Design review of a minibinder against Defective in cullin neddylation protein from Monilinia fructicola

Target sequence: MPLTGSQRSILHQFMQISGASERTGTRILKATGWKLDAACDSFFQANGNSSVQAKETESLTKLFESYRTFSDEVDTVGVDGTMKYFGDDLGINLEGVEFLIPCEIIQVPAIGEMTKSGFVEGWKKLGLDTLPKQKSYIEKALNSLSVDTELFKRVYKHTFICAREKGQKALFIRKCQCILGTAVQQARATMEDCLNELDSVMVGILNTELEQKCEQRFMEPNISIPCEDNGG

Starting binder sequence: GRRRRRRRRRRRRRRFRLSFLRAALRLFRLFRELLDEDEDNGGGDIEKAKRLLEQLIAFLESQIKRVEEELEEEDE

Co-folded model of the target and the binder:
Amino acid sequence: MPLTGSQRSILHQFMQISGASERTGTRILKATGWKLDAACDSFFQANGNSSVQAKETESLTKLFESYRTFSDEVDTVGVDGTMKYFGDDLGINLEGVEFLIPCEIIQVPAIGEMTKSGFVEGWKKLGLDTLPKQKSYIEKALNSLSVDTELFKRVYKHTFICAREKGQKALFIRKCQCILGTAVQQARATMEDCLNELDSVMVGILNTELEQKCEQRFMEPNISIPCEDNGG
Amino acid sequence: GRRRRRRRRRRRRRRFRLSFLRAALRLFRLFRELLDEDEDNGGGDIEKAKRLLEQLIAFLESQIKRVEEELEEEDE
């Protein structure tokens, strides 16, 4: 099954344009009927979506790794890198509500650390693979926080989880039980029970405000997110 | 050496936690203000939410004060 002279000429042209190997070029040209334009379109289009996702993953991975220090645990950025990322490079006020938004996006597991998976997957879901894009999104989200009930709910729930001390979940829950001040709270009440009760009431209030805005601007989809968080 | 570097790292963690607790407190106070504006419309459920939210705010204020005291002791 040797190639004809015409086929070999087309193959060489394709290899010069695409940089593909002879094996790859032959496969693609066979699949596209040995038409050079169709082979080029197929080769560059077939890798387009995969290439975009790979570029975003590579970009976010490089960004995350740039904040690691030698004393950080595997796939984790500790307090020094986290402060540089949020405070210096994103330039956000660490005592302002705008700090809590990216913490939720990247699902920080505790105050002063972030994980590679949370950082990469969180920003990739939004397509925000550079610092300027991340900063611009945070500013927009901050301006929407009081009216976007789903955003507020996610930030509130995640903020409460992060307020716990790392590795002291049971002790923190007992402290919250004491705050509630009932005998049932001492024995059986949990942080989830307190959050679920508060969340249910707050969701009702926020949804009422959202319904008023939808009536003004036509109905938007009301996405109901389950109130229960598995808690980790 | 290592002990001095470990103390500096612990202090930076406490300062970062303090900043986060202050941000969380602002978020919860904002929610309290929103609930106060709806007091006449809320009935028992909103009043229960206000009480629970006040308890969470007081807890955060107590945690902030504790971290501030720990940082002051380390400075002395």

All structures and binding effects described here were computed, and would need experiments to confirm them.

Candidate 1. F31M+I46L: no predicted change in binding. In the binder's first helix, Phe31 had rested against target Phe152, and the more flexible methionine kept that contact while reaching Tyr156 and Met202. In the second helix, Leu46 met target Ile205, where isoleucine had had no lasting partner. The added hydrophobic contacts brought no net benefit, and the starting sequence remained the working design.

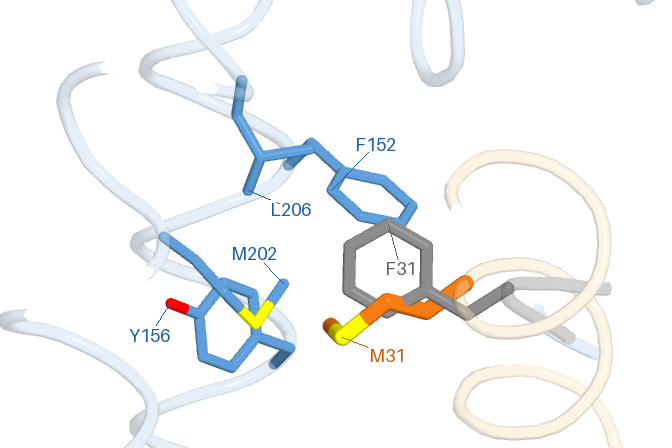
F31M beside target Phe152, Tyr156 and Met202, with the old side chain in gray, the new one in orange and target residues in blue. The close-ups each come from a single predicted structure, whose polar contacts are dashed; the text follows the consensus of the predictions, so the two can differ.

Candidate 2. Following Q55F, predicted affinity decreased relative to the working design. Gln55, in the binder's second helix, had made no steady contact with the target. With a bulky aromatic ring in place of its polar amide, the binder could not be placed reliably, so no contacts were available to explain the loss. The replacement was dropped.

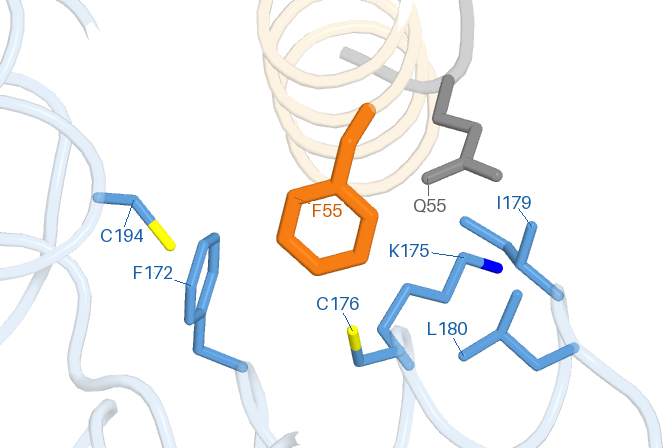
Q55F with target Phe172, Lys175, Cys176 and Ile179.

Candidate 3. L21F+L35I+L52M+Q55E gave no computed change from the working design. Binder Phe21 leaned more fully on target Ala163 than leucine had, while position 35 stayed unengaged. Binder Met52 exchanged a glancing contact with target Leu180 for a firmer one with Gln177, and Glu55 only grazed target Lys175. The binder also shifted, bringing its Leu34 against target Ser146. None of these replacements was kept.

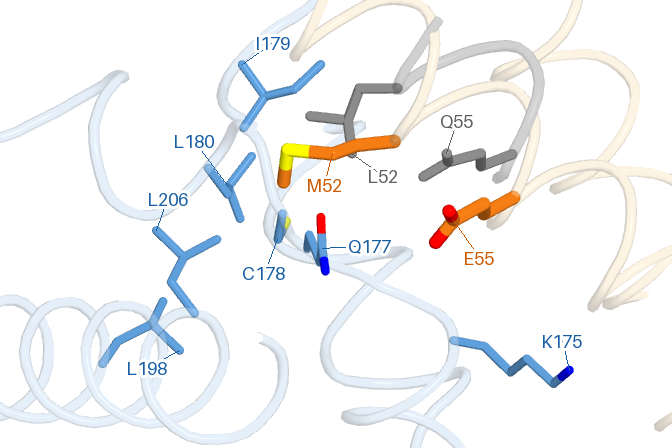
L52M and Q55E with target Lys175, Gln177 and Leu180.

Candidate 4. F59W was predicted to favor complex formation. In the binder's second helix, Phe59 had lain against target Phe172, whereas tryptophan settled on Ala163. The broader indole ring may have covered the surface around that small side chain more effectively. Since it came alone, the replacement could be credited with the gain, and Trp59 entered the working design.

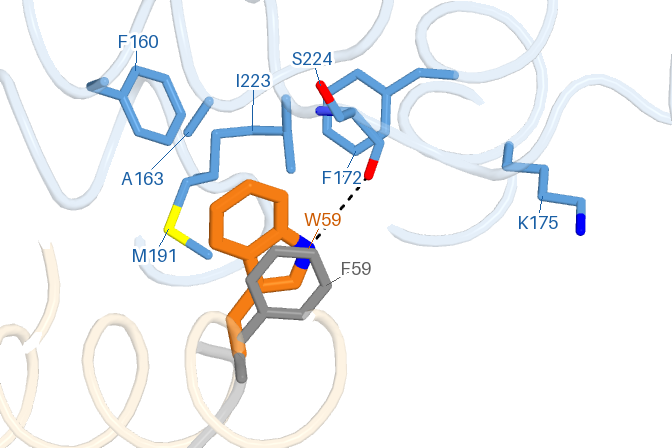
F59W with target Phe160, Ala163 and Phe172.

Candidate 5. The F16V+F20L mutant was expected to bind far less avidly than the working design. In the binder's first helix, Phe16 had sat among target Thr82, Met83, Leu94, Phe99, Ile111 and Gly112, and Phe20 among target Phe99, Leu100, Ile111, Thr159, Cys162 and Ala163. The mutant had no dependable bound arrangement. Smaller side chains probably underfilled these adjoining, largely hydrophobic sites, although neither replacement could be blamed individually. Both were discarded.

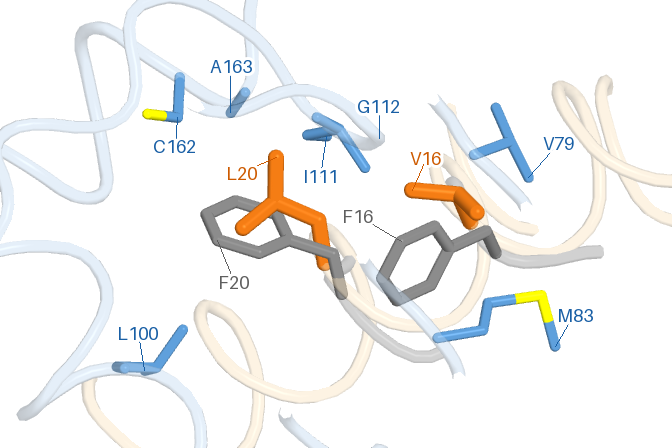
F16V+F20L laid onto the earlier design's pose, with target Met83, Leu100, Ile111 and Cys162.

Candidate 6. L34R: no change in modelled binding. Leu34, in the binder's first helix, had contacted target Ser146 and Phe152, but arginine merely brushed Ser146. As the binder moved, its Phe16 reached target Val79, its Leu52 reached Leu198 and its Trp59 reached Phe172, perhaps offsetting the local loss. The working design kept leucine.

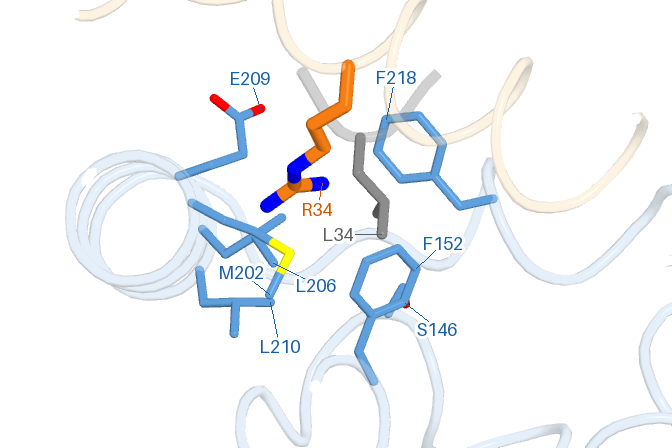
L34R with target Ser146, Phe152 and Met202.

Candidate 7. Following F16M+L27F, computed affinity increased over that of the working design. Binder Phe27, in the first helix, retained leucine's contacts with target Val97, Leu100, Phe152, Val155 and Tyr156, and traded Thr159 for Leu145. Binder Met16 held target Thr82, Met83, Phe99 and Ile111 but released Leu94 and Gly112. A shift also brought binder Arg9 onto target Val79. The ring plausibly filled its hydrophobic pocket better, though its contribution was not separated from the methionine's. Both were carried forward.

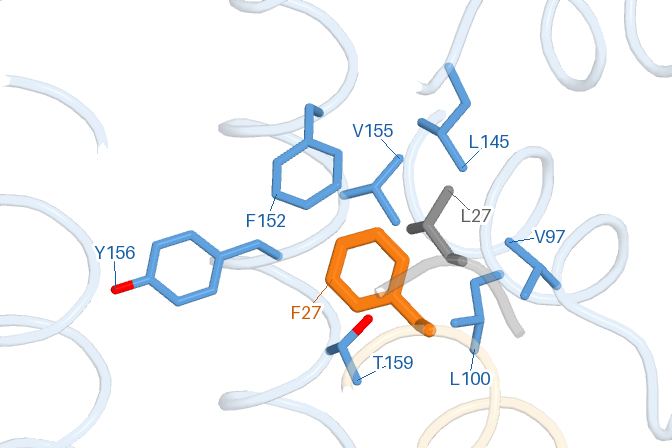
L27F among target Val97, Leu100, Leu145, Phe152, Val155 and Tyr156.

Candidate 8. L34R, made on the updated working design, was a predicted regression. Binder Arg34 formed a hydrogen bond to the backbone of target Ser146 but gave up leucine's packing against Ser146 and Phe152. Elsewhere, binder Asp45 met target Ala183. These gains apparently did not repay the lost packing, and the contrast with candidate 6 suggested that the cost depended on the surrounding sequence. The replacement was set aside.

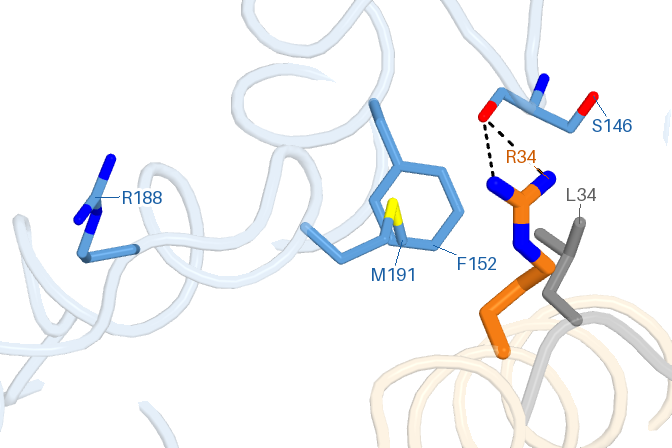
L34R with target Ser146, Phe152, Arg188 and Met191.

Candidate 9. F20M was predicted to disfavor complex formation. Binder Phe20 had touched target Leu100, Ile111, Thr159, Cys162 and Ala163, whereas methionine kept only Ile111 and Cys162 and added Phe99. The binder shifted, and its Ala23 left target Gly96. A slender, flexible chain seemed unable to span this site as the flat ring had, and Phe20 stayed.

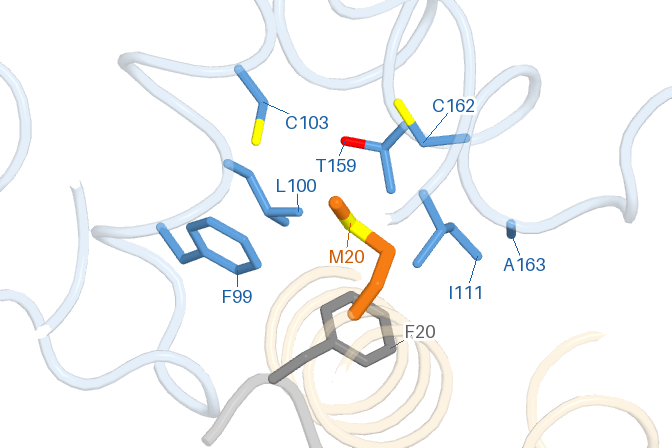
F20M among target Phe99, Leu100, Ile111, Thr159, Cys162 and Ala163.

Candidate 10. The S19A+L34R+D38A+L56H mutant was expected to bind more avidly than the working design. In the binder's second helix, His56 preserved leucine's contact with target Phe160 and added a hydrogen bond to Tyr156. Binder Ala19 touched target Leu94 as serine had, Arg34 again exchanged packing for a bond to the target's Ser146 backbone, and position 38 had no steady partner before or after. In the adjusted pose, binder Phe20, Leu21 and Arg26 gained target Cys103, Ala163 and Val97, respectively. Histidine's ability both to pack and to hydrogen-bond offered a plausible explanation, but no candidate isolated it. All four replacements joined the working design.

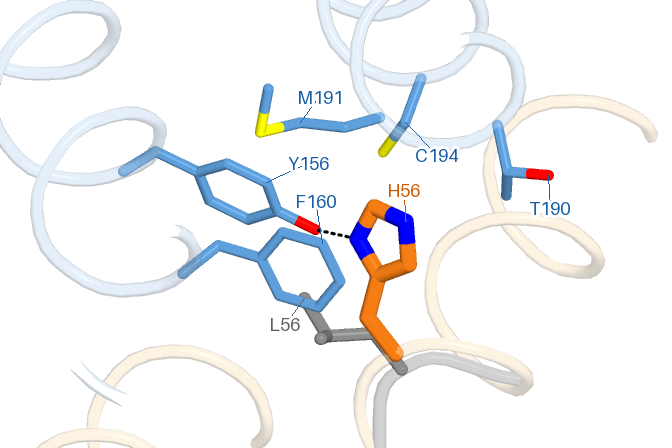
L56H with target Tyr156, Phe160 and Cys194, the old binder laid onto the new pose.

Candidate 11. F27Y+R32M: a predicted weaker binder. Binder Tyr27 kept the phenylalanine's neighbors and added a hydrogen bond to the backbone of target Phe152, while position 32 stayed unengaged. The binder moved, its Arg34 gaining target Phe152 as its Arg13 lost Val79 and its Phe20 lost Cys103. Burying a hydroxyl in a hydrophobic pocket may have cost more than the bond returned, though R32M could also have contributed. Neither was retained.

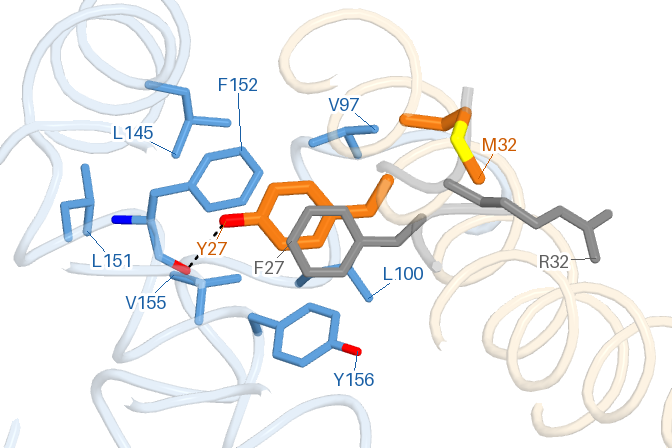
F27Y+R32M with target Val97, Leu145, Phe152 and Tyr156.

Candidate 12. Following A38V, modelled affinity fell below that of the working design. Ala38, late in the binder's first helix, had had no lasting partner, and valine only skimmed target Met191. The pose changed, and binder Arg34 lost its bond to the backbone of target Ser146. The effect may have been indirect, since branched valine suits a helix less well than alanine does. Ala38 was kept.

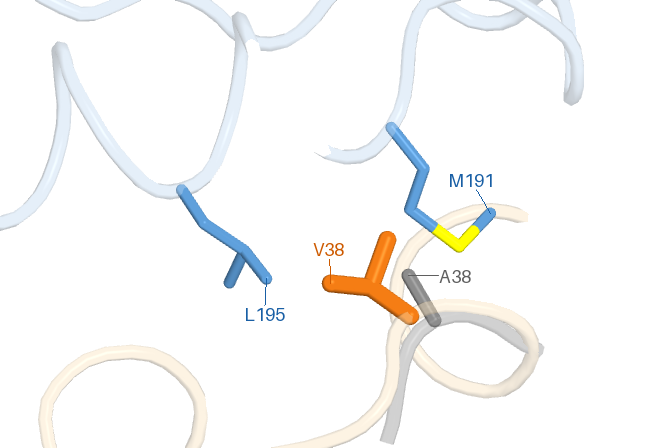
A38V with target Met191 and Leu195, the old binder laid onto the new pose.

Candidate 13. L30Y+L52R brought no predicted change from the working design. Binder Tyr30 lay against target Phe218, where leucine had just grazed Val97. Binder position 52, previously unengaged, now contacted target Cys194 and formed a salt bridge with Glu197. However, the binder shifted and its Arg34 lost the bond to target Ser146, possibly cancelling those gains. The working design stood.

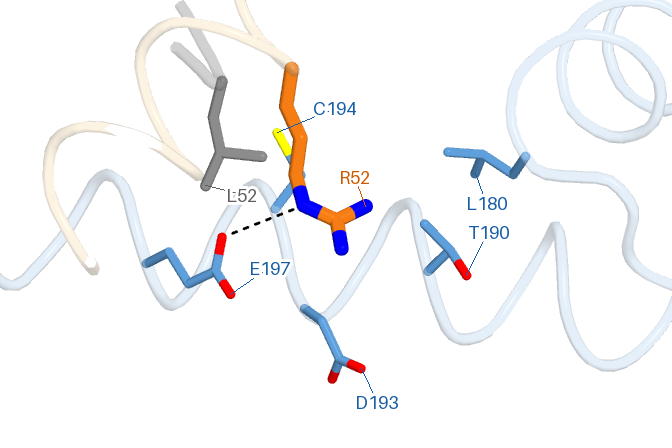
L52R with target Asp193, Cys194 and Glu197.

Candidate 14. R12Y+E61A+S62A+R66D was computed to disfavor complex formation. In the binder's first helix, Arg12 had paired with target Asp80 and lain along Val79 and Met83, but tyrosine kept only Val79. In the second helix, positions 61 and 62 remained unengaged, and Asp66 lost arginine's faint contact with target Gln168. As the pose shifted, binder Arg8 took over the Asp80 salt bridge and Arg34 lost its bond to target Ser146. Removing Arg12 was a likely but unproven cause, and the whole set was dropped.

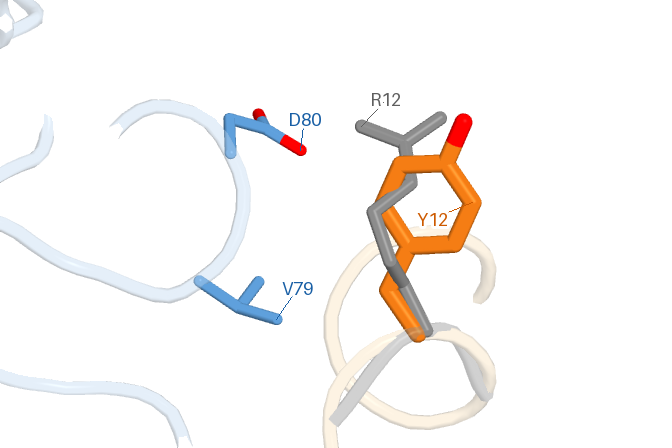
R12Y with target Val79 and Asp80, the old binder laid onto the new pose.

Candidate 15. The R17F mutant was expected to bind more avidly than the working design. Arg17, in the binder's first helix, had hydrogen-bonded to the backbone of target Ala163 and touched Glu165. Phenylalanine instead rested against Ile111, Ala163 and Glu165. The binder resettled so that its Arg13 bonded to the backbone of target Ile111, its Arg14 paired with Glu165 and its Met16 reached Leu94, although its Phe20 left Cys103. Binder Glu70 also no longer sat near the like charge of target Glu165. The ring probably extended the hydrophobic interface while nearby arginines supplied the polar contacts, and it was kept.

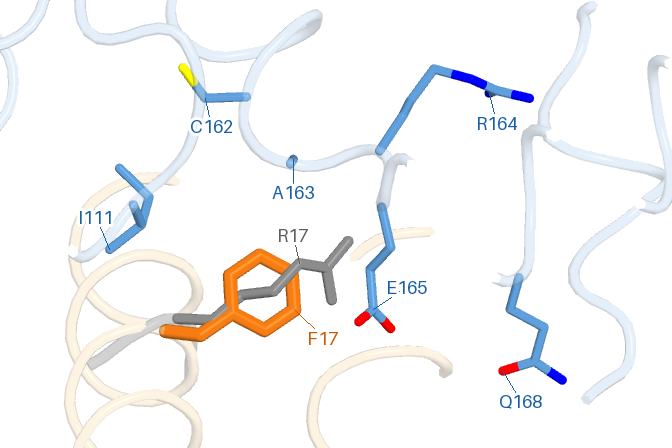
R17F with target Ile111, Ala163 and Glu165.

The best design overall was candidate 15, carrying F16M+R17F+S19A+L27F+L34R+D38A+L56H+F59W. It was predicted to bind far better than the starting sequence, with a confidently modelled interface.

Final binder sequence: GRRRRRRRRRRRRRRMFLAFLRAALRFFRLFRERLDEAEDNGGGDIEKAKRLLEQHIAWLESQIKRVEEELEEEDE

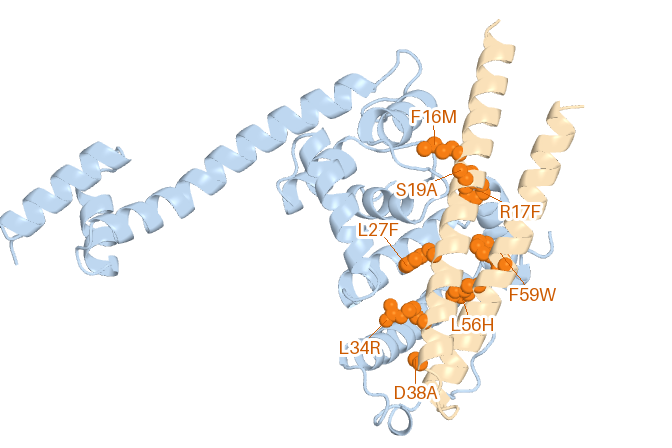
The whole final complex, with the target in pale blue, the binder in pale orange and side chains that differ from the start as orange spheres.

The predictions favored a hydrophobic face along the binder's first helix. It centered on Phe20 between target Leu100, Ile111 and Ala163, with Phe17 alongside, and on Phe27 in the pocket around target Phe152 and Tyr156. Binder position 16 accommodated phenylalanine or methionine. Arginines bordered this face, with binder Arg12, Arg13, Arg14 and Arg22 meeting target Asp80, Glu113, Glu165 and Glu95, respectively. On the second helix, the predictions favored tryptophan at 59 near target Phe160 and Ala163 and, less certainly, histidine at 56 bonding to target Tyr156.

They disfavored methionine at binder position 20, phenylalanine at 55, valine at 38 and, most strongly, shrinking 16 and 20 together. A hydroxyl at 27 and the removal of Arg12 were also suspect, though each came with other replacements. Extra contacts from positions 30, 31, 46 and 52 brought no predicted benefit in the combinations tried, so the predictions favored filling the central hydrophobic sites while preserving the charged residues around them.